The target is a CDP-glycerol glycerophosphotransferase family protein from Bacilli, possibly just one domain of it: SRMPVKRKTVIFESFNGKQYSCNPRAIYEYMRENHPEYKMYWSVNKQYAAPFDEKGIPYINRLSLKWLFAMARAEYWVVNSRLPLWIPKP

The starting design is an 89-residue minibinder: QELLARYDIRLYDQDGKKITETRVTQEVPARPGPNPDSWLTIAKRIGDKNYFIVFDFEADGKTPTPTPNRADLLIILVAALERDLRLPN

A model of the two together, with the target as the first chain:
């Protein structure tokens, strides 16, 4: 995309949006406490959003229009999967 | 107690071309994680391009469970590695 980057915006995702877990969770929780200047939210498959709602974790729905703009603009993505299609396999 | 974990850090451009690869040794807790996490990708957008920093923990057979202190070290390490790997600005 050609949209301008949103500095200090980080999007986290574990297991294709199915969990609030693992390395992305650890990084998110550290940054939430120590780097409040970062705007952070999770990319979440809507079917799996209940734990995020219960814990009050900010998120956007994967494959929504908002998600497409976020994908184009965020400065960082922090994920634990090898897939999306645009990330090369090892 | 602490163990030395070894893992690969790889940098890719948005076309999937590997720009660099480096092996890192890091002290980690000497306990098994309940769910080893063998992969971490950080994508950074610089201008119109995305760059991908891949941490491959599978080489050691044990993925360290990040602690809060280890998670902040990961973020600091990513920033330092972007500088050392000469990412385009």
């Amino acid at each position: 995309s050609r949209m301008p980057v949103k500095r200090k915006t980080v999007i986290f995702e574990s297991f294709n949006g199915k969990q609030y877990s693992c390395n992305p969770r650890a990084i998110y929780e550290y940054m939430r406490e120590n780097h409040p200047e970062y705007k952070m939210y999770w990319s979440v498959n809507k079917q799996y959003a209940a734990p995020f709602d219960e814990k009050g974790i900010p998120y956007i729905n994967r494959l929504s229009l908002k998600w497409l703009f976020a994908m184009a603009r965020a400065e960082y993505w922090v994920v634990n999967s090898r897939l999306p299609l645009w990330i090369p396999k090892p | 107690q602490e163990l030395l974990a070894r893992y690969d850090i790889r940098l890719y451009d948005q076309d999937g071309k590997k720009i660099t690869e480096t092996r890192v040794t890091q002290e980690v807790p000497a306990r098994p994680g309940p769910n080893p996490d063998s992969w971490l990708t950080i994508a950074k957008r610089i201008g119109d391009k995305n760059y991908f920093i891949v941490f491959d923990f599978e080489a050691d057979g044990k993925t360290p469970t990040p602690t809060p202190n280890r998670a902040d070290l990961l973020i600091i390490l990513v920033a330092a590695l972007e500088r050392d790997l000469r990412l385009p600005n």

At the site, the binder's third strand pairs with the target's backbone at Glu75, Trp77 and Val79. Nearby, binder Asp37 and Leu40 meet target Asn23, while the binder's helix reaches target Tyr30. Every structure and binding effect here is a prediction, and none of these binders has been made or tested. Swaps always refer to binder positions, and the starting design is the first lead.

## Round 1

In Y12V/K44L/F52H/E82P, binder Lys44 starts against target Tyr76 and Phe52 against target Ile87; the other two positions have no steady contact. The variant ranks far lower, and no reliable binding arrangement emerges. Proline may disrupt the binder's helix, but the four effects cannot be separated.

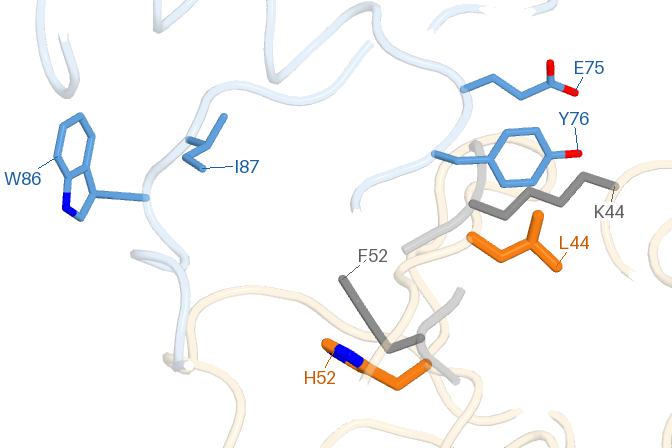
K44L and F52H near target Tyr76 and Ile87, with old side chains gray, new ones orange and target residues blue. Here and below, any dashes link polar atoms that lie close in one sampled model; a bond that most other predictions lack is treated as absent in the text.

## Round 2

Next comes D37N/W39E/L40T/I75Y. Binder Asp37 hydrogen-bonds to target Asn23, Trp39 rests on target Arg82, Leu40 covers target Asn23 and Ile27, and Ile75 has no regular partner.

Computed binding goes down. Binder Glu39 forms a salt bridge with target Arg82, and Tyr75 reaches target Tyr30, Met31 and His35. These gains probably fail to repay the loss of Asp37's hydrogen bonds and Leu40's nonpolar contact.

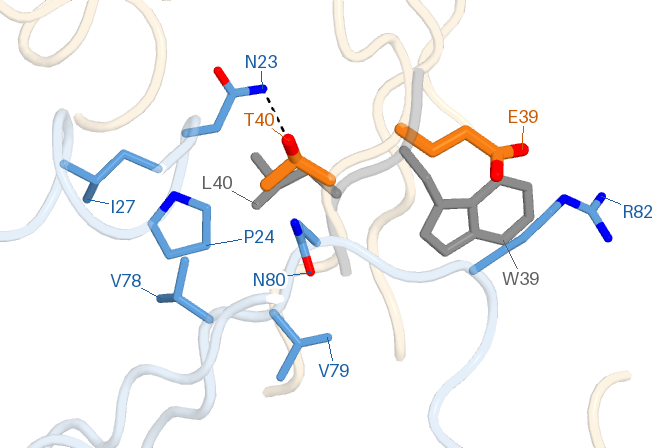
L40T and W39E with target Asn23, Ile27 and Arg82.

## Round 3

A43L/R45T/P68K/I75N alters two paired strand residues and two without target contacts. Binder Ala43 pairs with target Trp77, while Arg45 pairs with target Glu75 and also hydrogen-bonds to the backbone of target Met3 and Ala72.

The set is expected to reduce affinity. Pairing survives and binder Leu43 adds packing on target Trp77, but Thr45 lacks arginine's extra bonds, plausibly because it is too short.

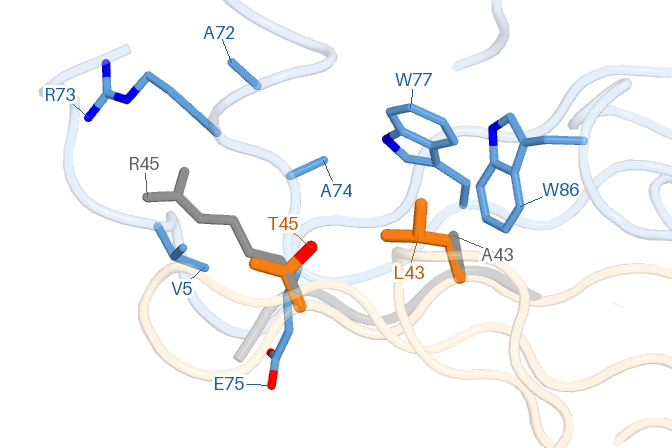
R45T and A43L near target Val5, Ala72 and Trp77.

## Round 4

A71V enlarges a binder loop residue that only grazes target Ile27 and Tyr30. Computed binding is about the same, so the lead is unchanged. Valine now packs against both residues, which shows that added contact need not bring a predicted gain.

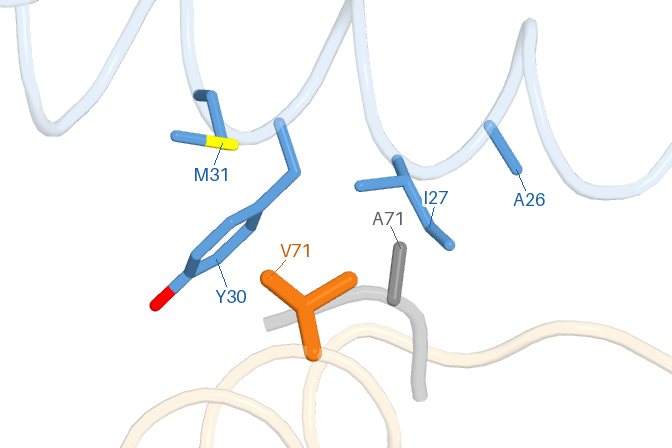
A71V beside target Ile27 and Tyr30.

## Round 5

P66V replaces a loop proline with no lasting target contact. This one swap is expected to reduce affinity sharply. Valine merely brushes target Asn23, while binder Asp37 loses its packing and a hydrogen bond there. Proline restricts backbone motion, so it may hold this region in a shape that fits the target.

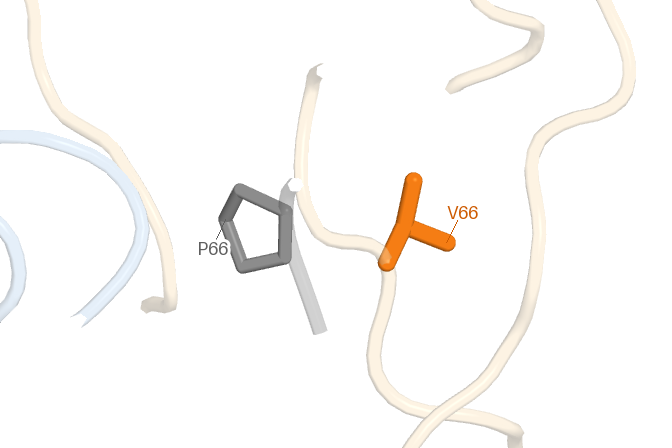
P66V, with the old binder laid onto the new pose and no target residue close enough to draw.

## Round 6

Before N35D/A43R/L74F, binder Asn35 skims target Cys22, Ala43 offers target Trp77 only backbone bonds, and Leu74 has no steady contact. The variant ranks higher and becomes the current lead.

Binder Asp35 settles against target Cys22, and Phe74 against target Tyr30. Arg43 keeps the pairing, lies along target Trp77 and hydrogen-bonds to the backbone of target Met71 and Ala74. Each swap adds contact, so any of them could contribute.

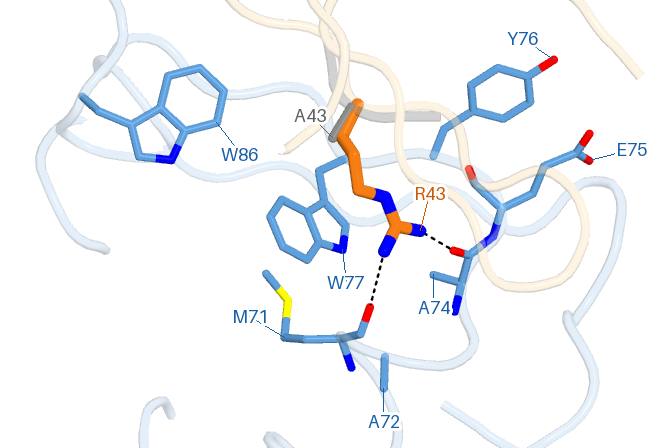
A43R with target Met71, Ala74 and Trp77.

## Round 7

L40H/R45M/D84E changes binder Leu40, now on target Pro24 and Ile27, Arg45 with its bonds to the target backbone, and Asp84, which has no contact. Computed binding falls.

Binder His40 trades its nonpolar partners for target Asn23 and Asn80. Met45 still packs on target Val5, but its side chain cannot donate hydrogen bonds. Both losses echo earlier rounds and may explain the decline.

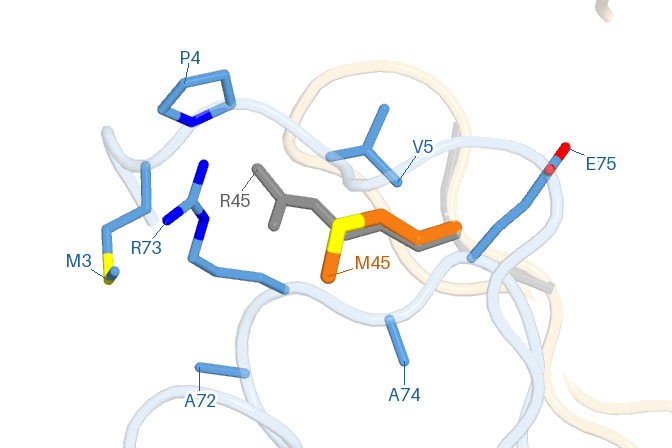
R45M near target Met3, Val5 and Ala72.

## Round 8

In L40E/D48E/L73V/L81D, binder Leu40 and Leu73 both start on target Ile27. Asp48 grazes target Ser1 and Arg2, and Leu81 has no regular partner.

This ranks far below the current lead, and the complex cannot be modelled with confidence. Turning two leucines into acids could damage both the nonpolar interface and the binder's fold.

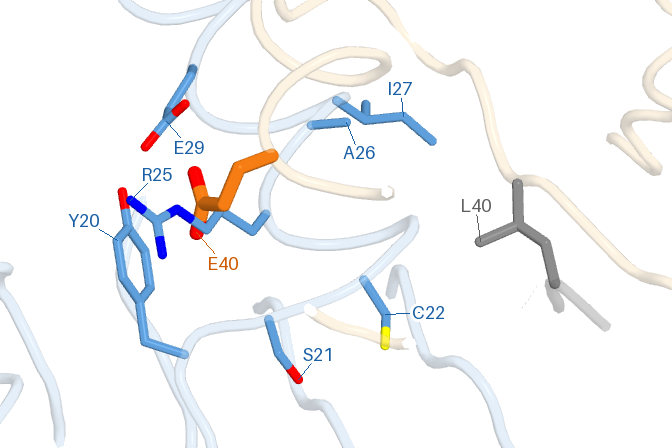
L40E near target Cys22 and Ile27, with the variant laid onto the earlier design's pose.

## Round 9

The swaps are G16D/I42F/K44P/L77F. Binder Gly16 lightly touches target Trp86, Ile42 lightly touches the target strand, Lys44 rests on target Tyr76, and Leu77 has no steady contact.

Computed binding drops steeply, leaving no dependable pose. Pro44 is one suspect, since proline lacks a backbone NH and fits poorly within a paired strand.

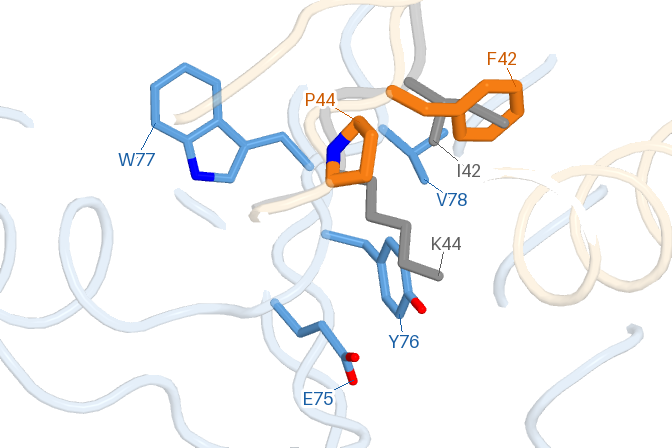
I42F and K44P beside target Tyr76, Trp77 and Val78.

## Round 10

K18L/A71G/I75D/V78I changes four binder residues, none in steady contact with the target in the current lead. Together they are expected to enhance affinity, and all four carry forward.

Binder Asp75 hydrogen-bonds to target Tyr30 and His35, and Phe74 gains target Tyr38 and Tyr76. Gly71 and Ile78 make only glancing contacts, and Leu18 none. The helix may be better seated, though no single swap can claim the credit.

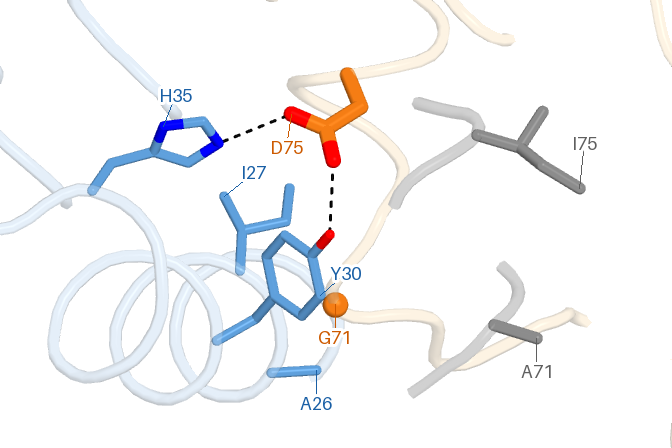
I75D and A71G near target Tyr30 and His35, with the old binder laid onto the new pose.

## Round 11

A80K replaces a helix alanine that has no regular target partner. Computed binding goes up, making this the current lead.

The lysine has no partner either. Elsewhere, binder Phe57 gains target Asn23, Phe74 gains target Val78, and Asp75 leaves target Tyr30 while packing on His35. Binder Thr41 also loses its packing on target Val79. The benefit appears indirect, and the contacts do not reveal its cause.

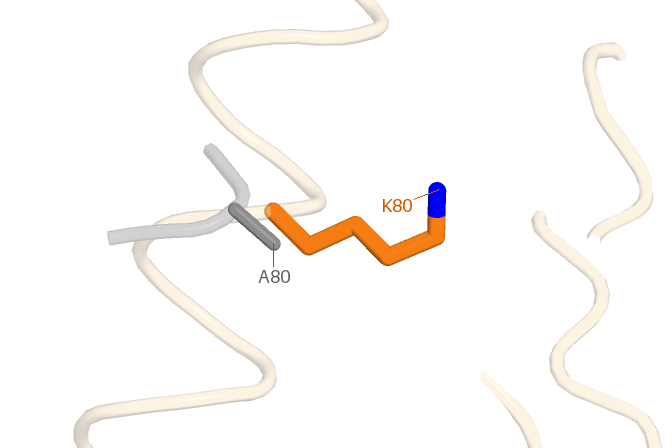
A80K, with no target residue close enough to draw.

## Round 12

T67P changes a loop threonine that brushes target Asn23. The ranking hardly moves, and the current lead stays. The proline makes no steady contact and binder Phe57 slips off target Asn23, suggesting that neither contact matters much.

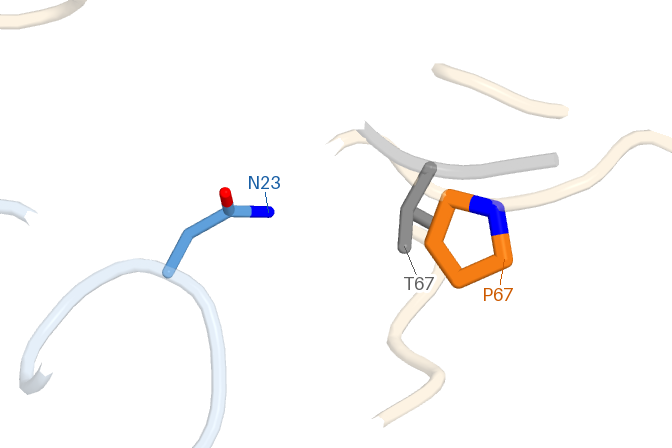
T67P near target Asn23.

## Round 13

R10E/D37E/E58Q affects binder Arg10, on target Pro90; Asp37, hydrogen-bonded to target Asn23 and Asn80; and Glu58, salt-bridged to target Lys89. Computed binding holds about level, and the swaps are not kept.

Binder Glu37 preserves the hydrogen bonds, so a longer acid seems acceptable. Glu10's new salt bridge to target Arg82 may offset the one lost at position 58.

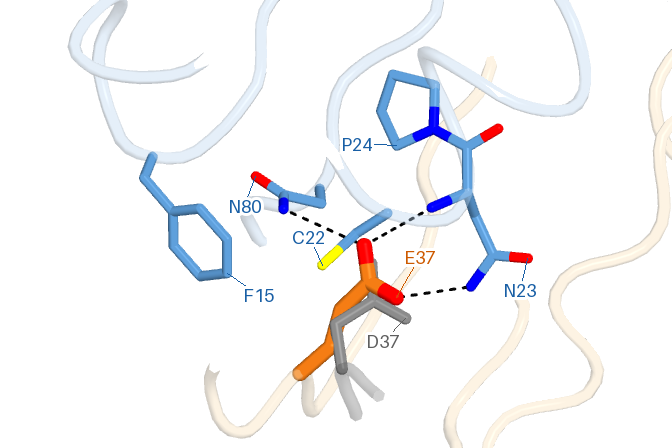
D37E with target Cys22, Asn23 and Asn80.

## Round 14

Before I42L/F52H/G71D/F74Y, binder Ile42 packs on target Val78, Phe52 on target Trp77 and Pro84, and Phe74 among target Met31, Tyr38, Tyr76 and Val78. Gly71 skirts the target helix. The variant ranks much lower.

Binder Tyr74 hydrogen-bonds to target His35 but keeps only Met31 of its former partners. Leu42 shifts to target Tyr76, His52 leaves target Trp77, and Asp71 meets target Tyr30. Added polarity may be pulling the binder out of its nonpolar contacts.

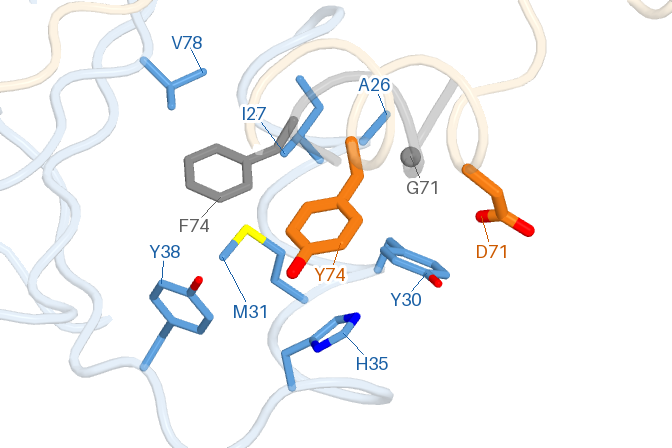
F74Y and G71D near target Tyr30, Met31, His35 and Tyr38.

## Round 15

A5V/T65R/A79E involves three binder positions without steady target contacts. No appreciable change in affinity is expected, and the current lead stands. The new side chains find no partners either, so these positions appear tolerant.

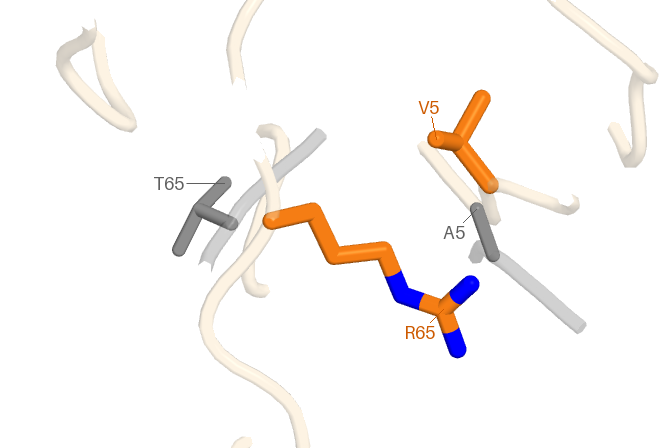
T65R and A5V, with no target residue close enough to draw.

## Round 16

In R43A/F52Y/G71A/D72E, binder Arg43 starts with its bonds to target Met71 and Ala74, and Phe52 on target Trp77 and Pro84. Asp72 rests on target Tyr30, which Gly71 grazes. The variant ranks about even and is not adopted.

Binder Ala43 keeps only the strand pairing. Tyr52 contacts target Leu83, Pro84 and Ile87, while Ala71 and Glu72 lie on target Tyr30. Either the arginine matters less than its contacts imply, or the other swaps compensate.

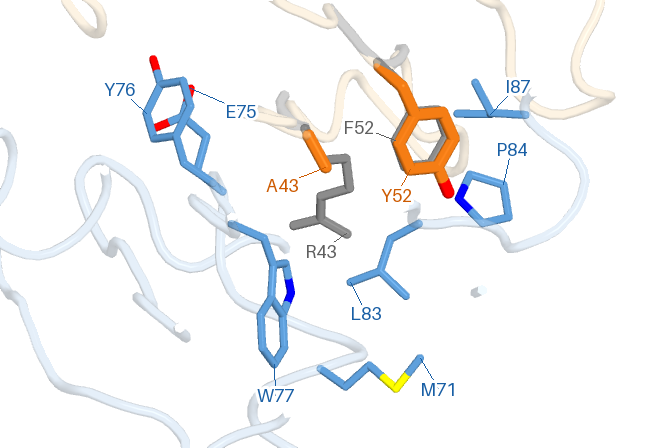
F52Y and R43A near target Met71, Trp77, Pro84 and Ile87.

## Round 17

G71A alone restores the original alanine where glycine skims target Ala26, Ile27 and Tyr30. Computed binding is essentially unchanged, so glycine stays. Alanine packs on target Tyr30 to no evident benefit or cost, suggesting that glycine was not the main source of the gain in round 10.

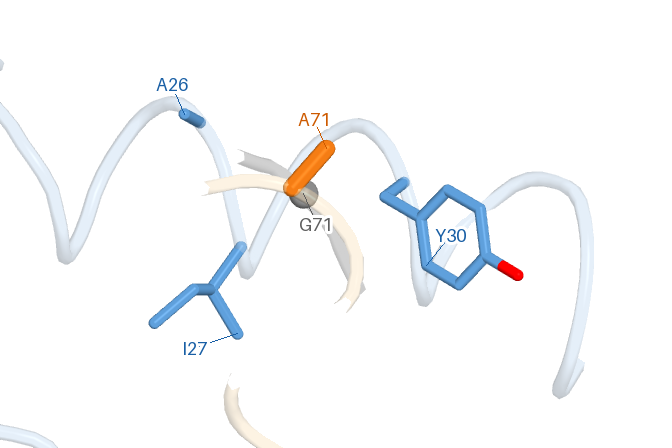
G71A beside target Ala26, Ile27 and Tyr30.

## Round 18

R43I/K44N/G71M replaces binder Arg43, bonded to the target backbone, the lightly touching Gly71, and Lys44, which now salt-bridges target Glu75 and hydrogen-bonds to target Tyr76. A large loss of affinity is expected.

The binder shifts position. Asn44 loses both polar links, Ile43 packs on target Trp77, Pro84 and Ile87, and Met71 meets target Tyr30. Since round 16 tolerates losing Arg43, the missing lysine or the new bulk seems the likelier cause.

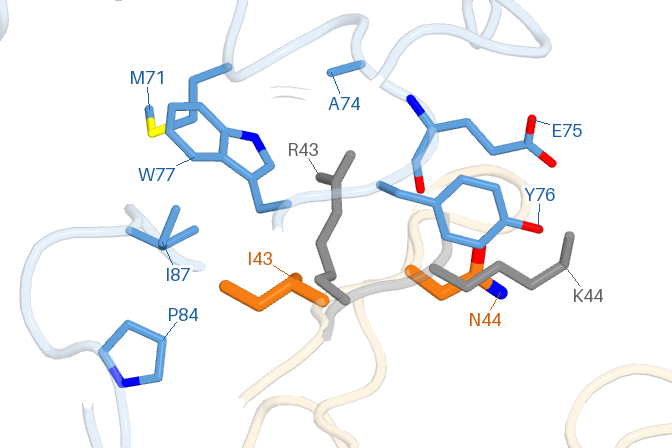
R43I and K44N near target Glu75, Tyr76 and Trp77.

## Round 19

Y12H/F52Y/R70K/F74H changes binder Tyr12, on target Ile87 and Pro88; Phe52, on target Trp77 and Pro84; Arg70, which grazes the target helix; and Phe74, in its nonpolar cluster. Computed binding goes far down.

Binder His74 abandons the cluster for target Tyr30, where Lys70 also lands. His12 keeps only target Ile87, Tyr52 leaves target Trp77, and binder Lys44 loses its salt bridge. Tyr52 was tolerated earlier, so suspicion falls more on the other swaps, especially the smaller, more polar ring at 74.

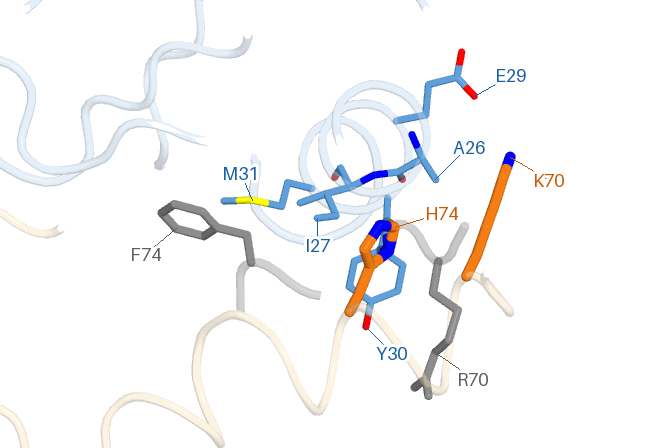
F74H and R70K near target Tyr30 and Met31, with the old binder laid onto the new pose.

## The final design

The best design is the lead from round 11, carrying K18L/N35D/A43R/A71G/L74F/I75D/V78I/A80K. It ranks far higher than the start, and its interface is predicted with confidence.

Its sequence is: QELLARYDIRLYDQDGKLITETRVTQEVPARPGPDPDSWLTIRKRIGDKNYFIVFDFEADGKTPTPTPNRGDLFDILIAKLERDLRLPN

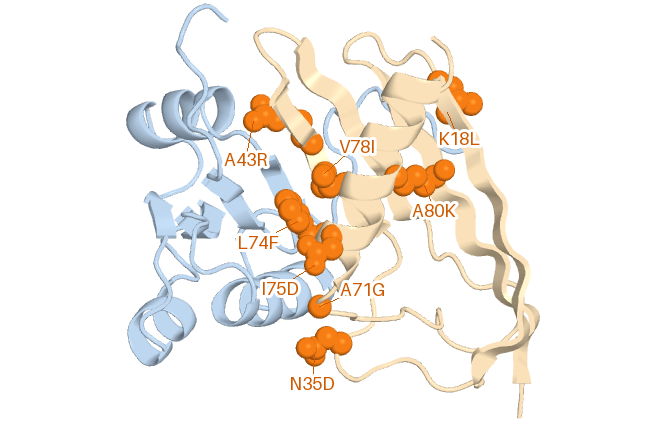
The whole final complex, with the target pale blue, the binder pale orange and side chains that differ from the start as orange spheres.

## What this target wants

The predictions favor a binder strand paired with target Glu75, Trp77 and Val79, carrying long, basic side chains. Binder Lys44 engages target Glu75 and Tyr76, and Arg45 reaches the backbone of target Met3 and Ala72. Every variant replacing either ranks lower, although always alongside other swaps. Arginine at 43 adds contacts but appears optional.

They also favor nonpolar side chains on the target's nonpolar surfaces: binder Leu40 and Leu73 on target Ile27, Phe74 among target Met31, Tyr38, Tyr76 and Val78, and phenylalanine or perhaps tyrosine at 52 near target Pro84. Binder Trp39 covers the target loop around Arg82. Acids suit binder position 37, facing target Asn23 and Asn80, and position 75, facing target His35.

Away from direct contact, single swaps support keeping binder Pro66 and Lys80, while position 71 accepts glycine, alanine or valine. The predictions argue against polar replacements at binder positions 40 and 74, histidine at 52, and proline within the paired strand or the helix, though that evidence comes from combined swaps.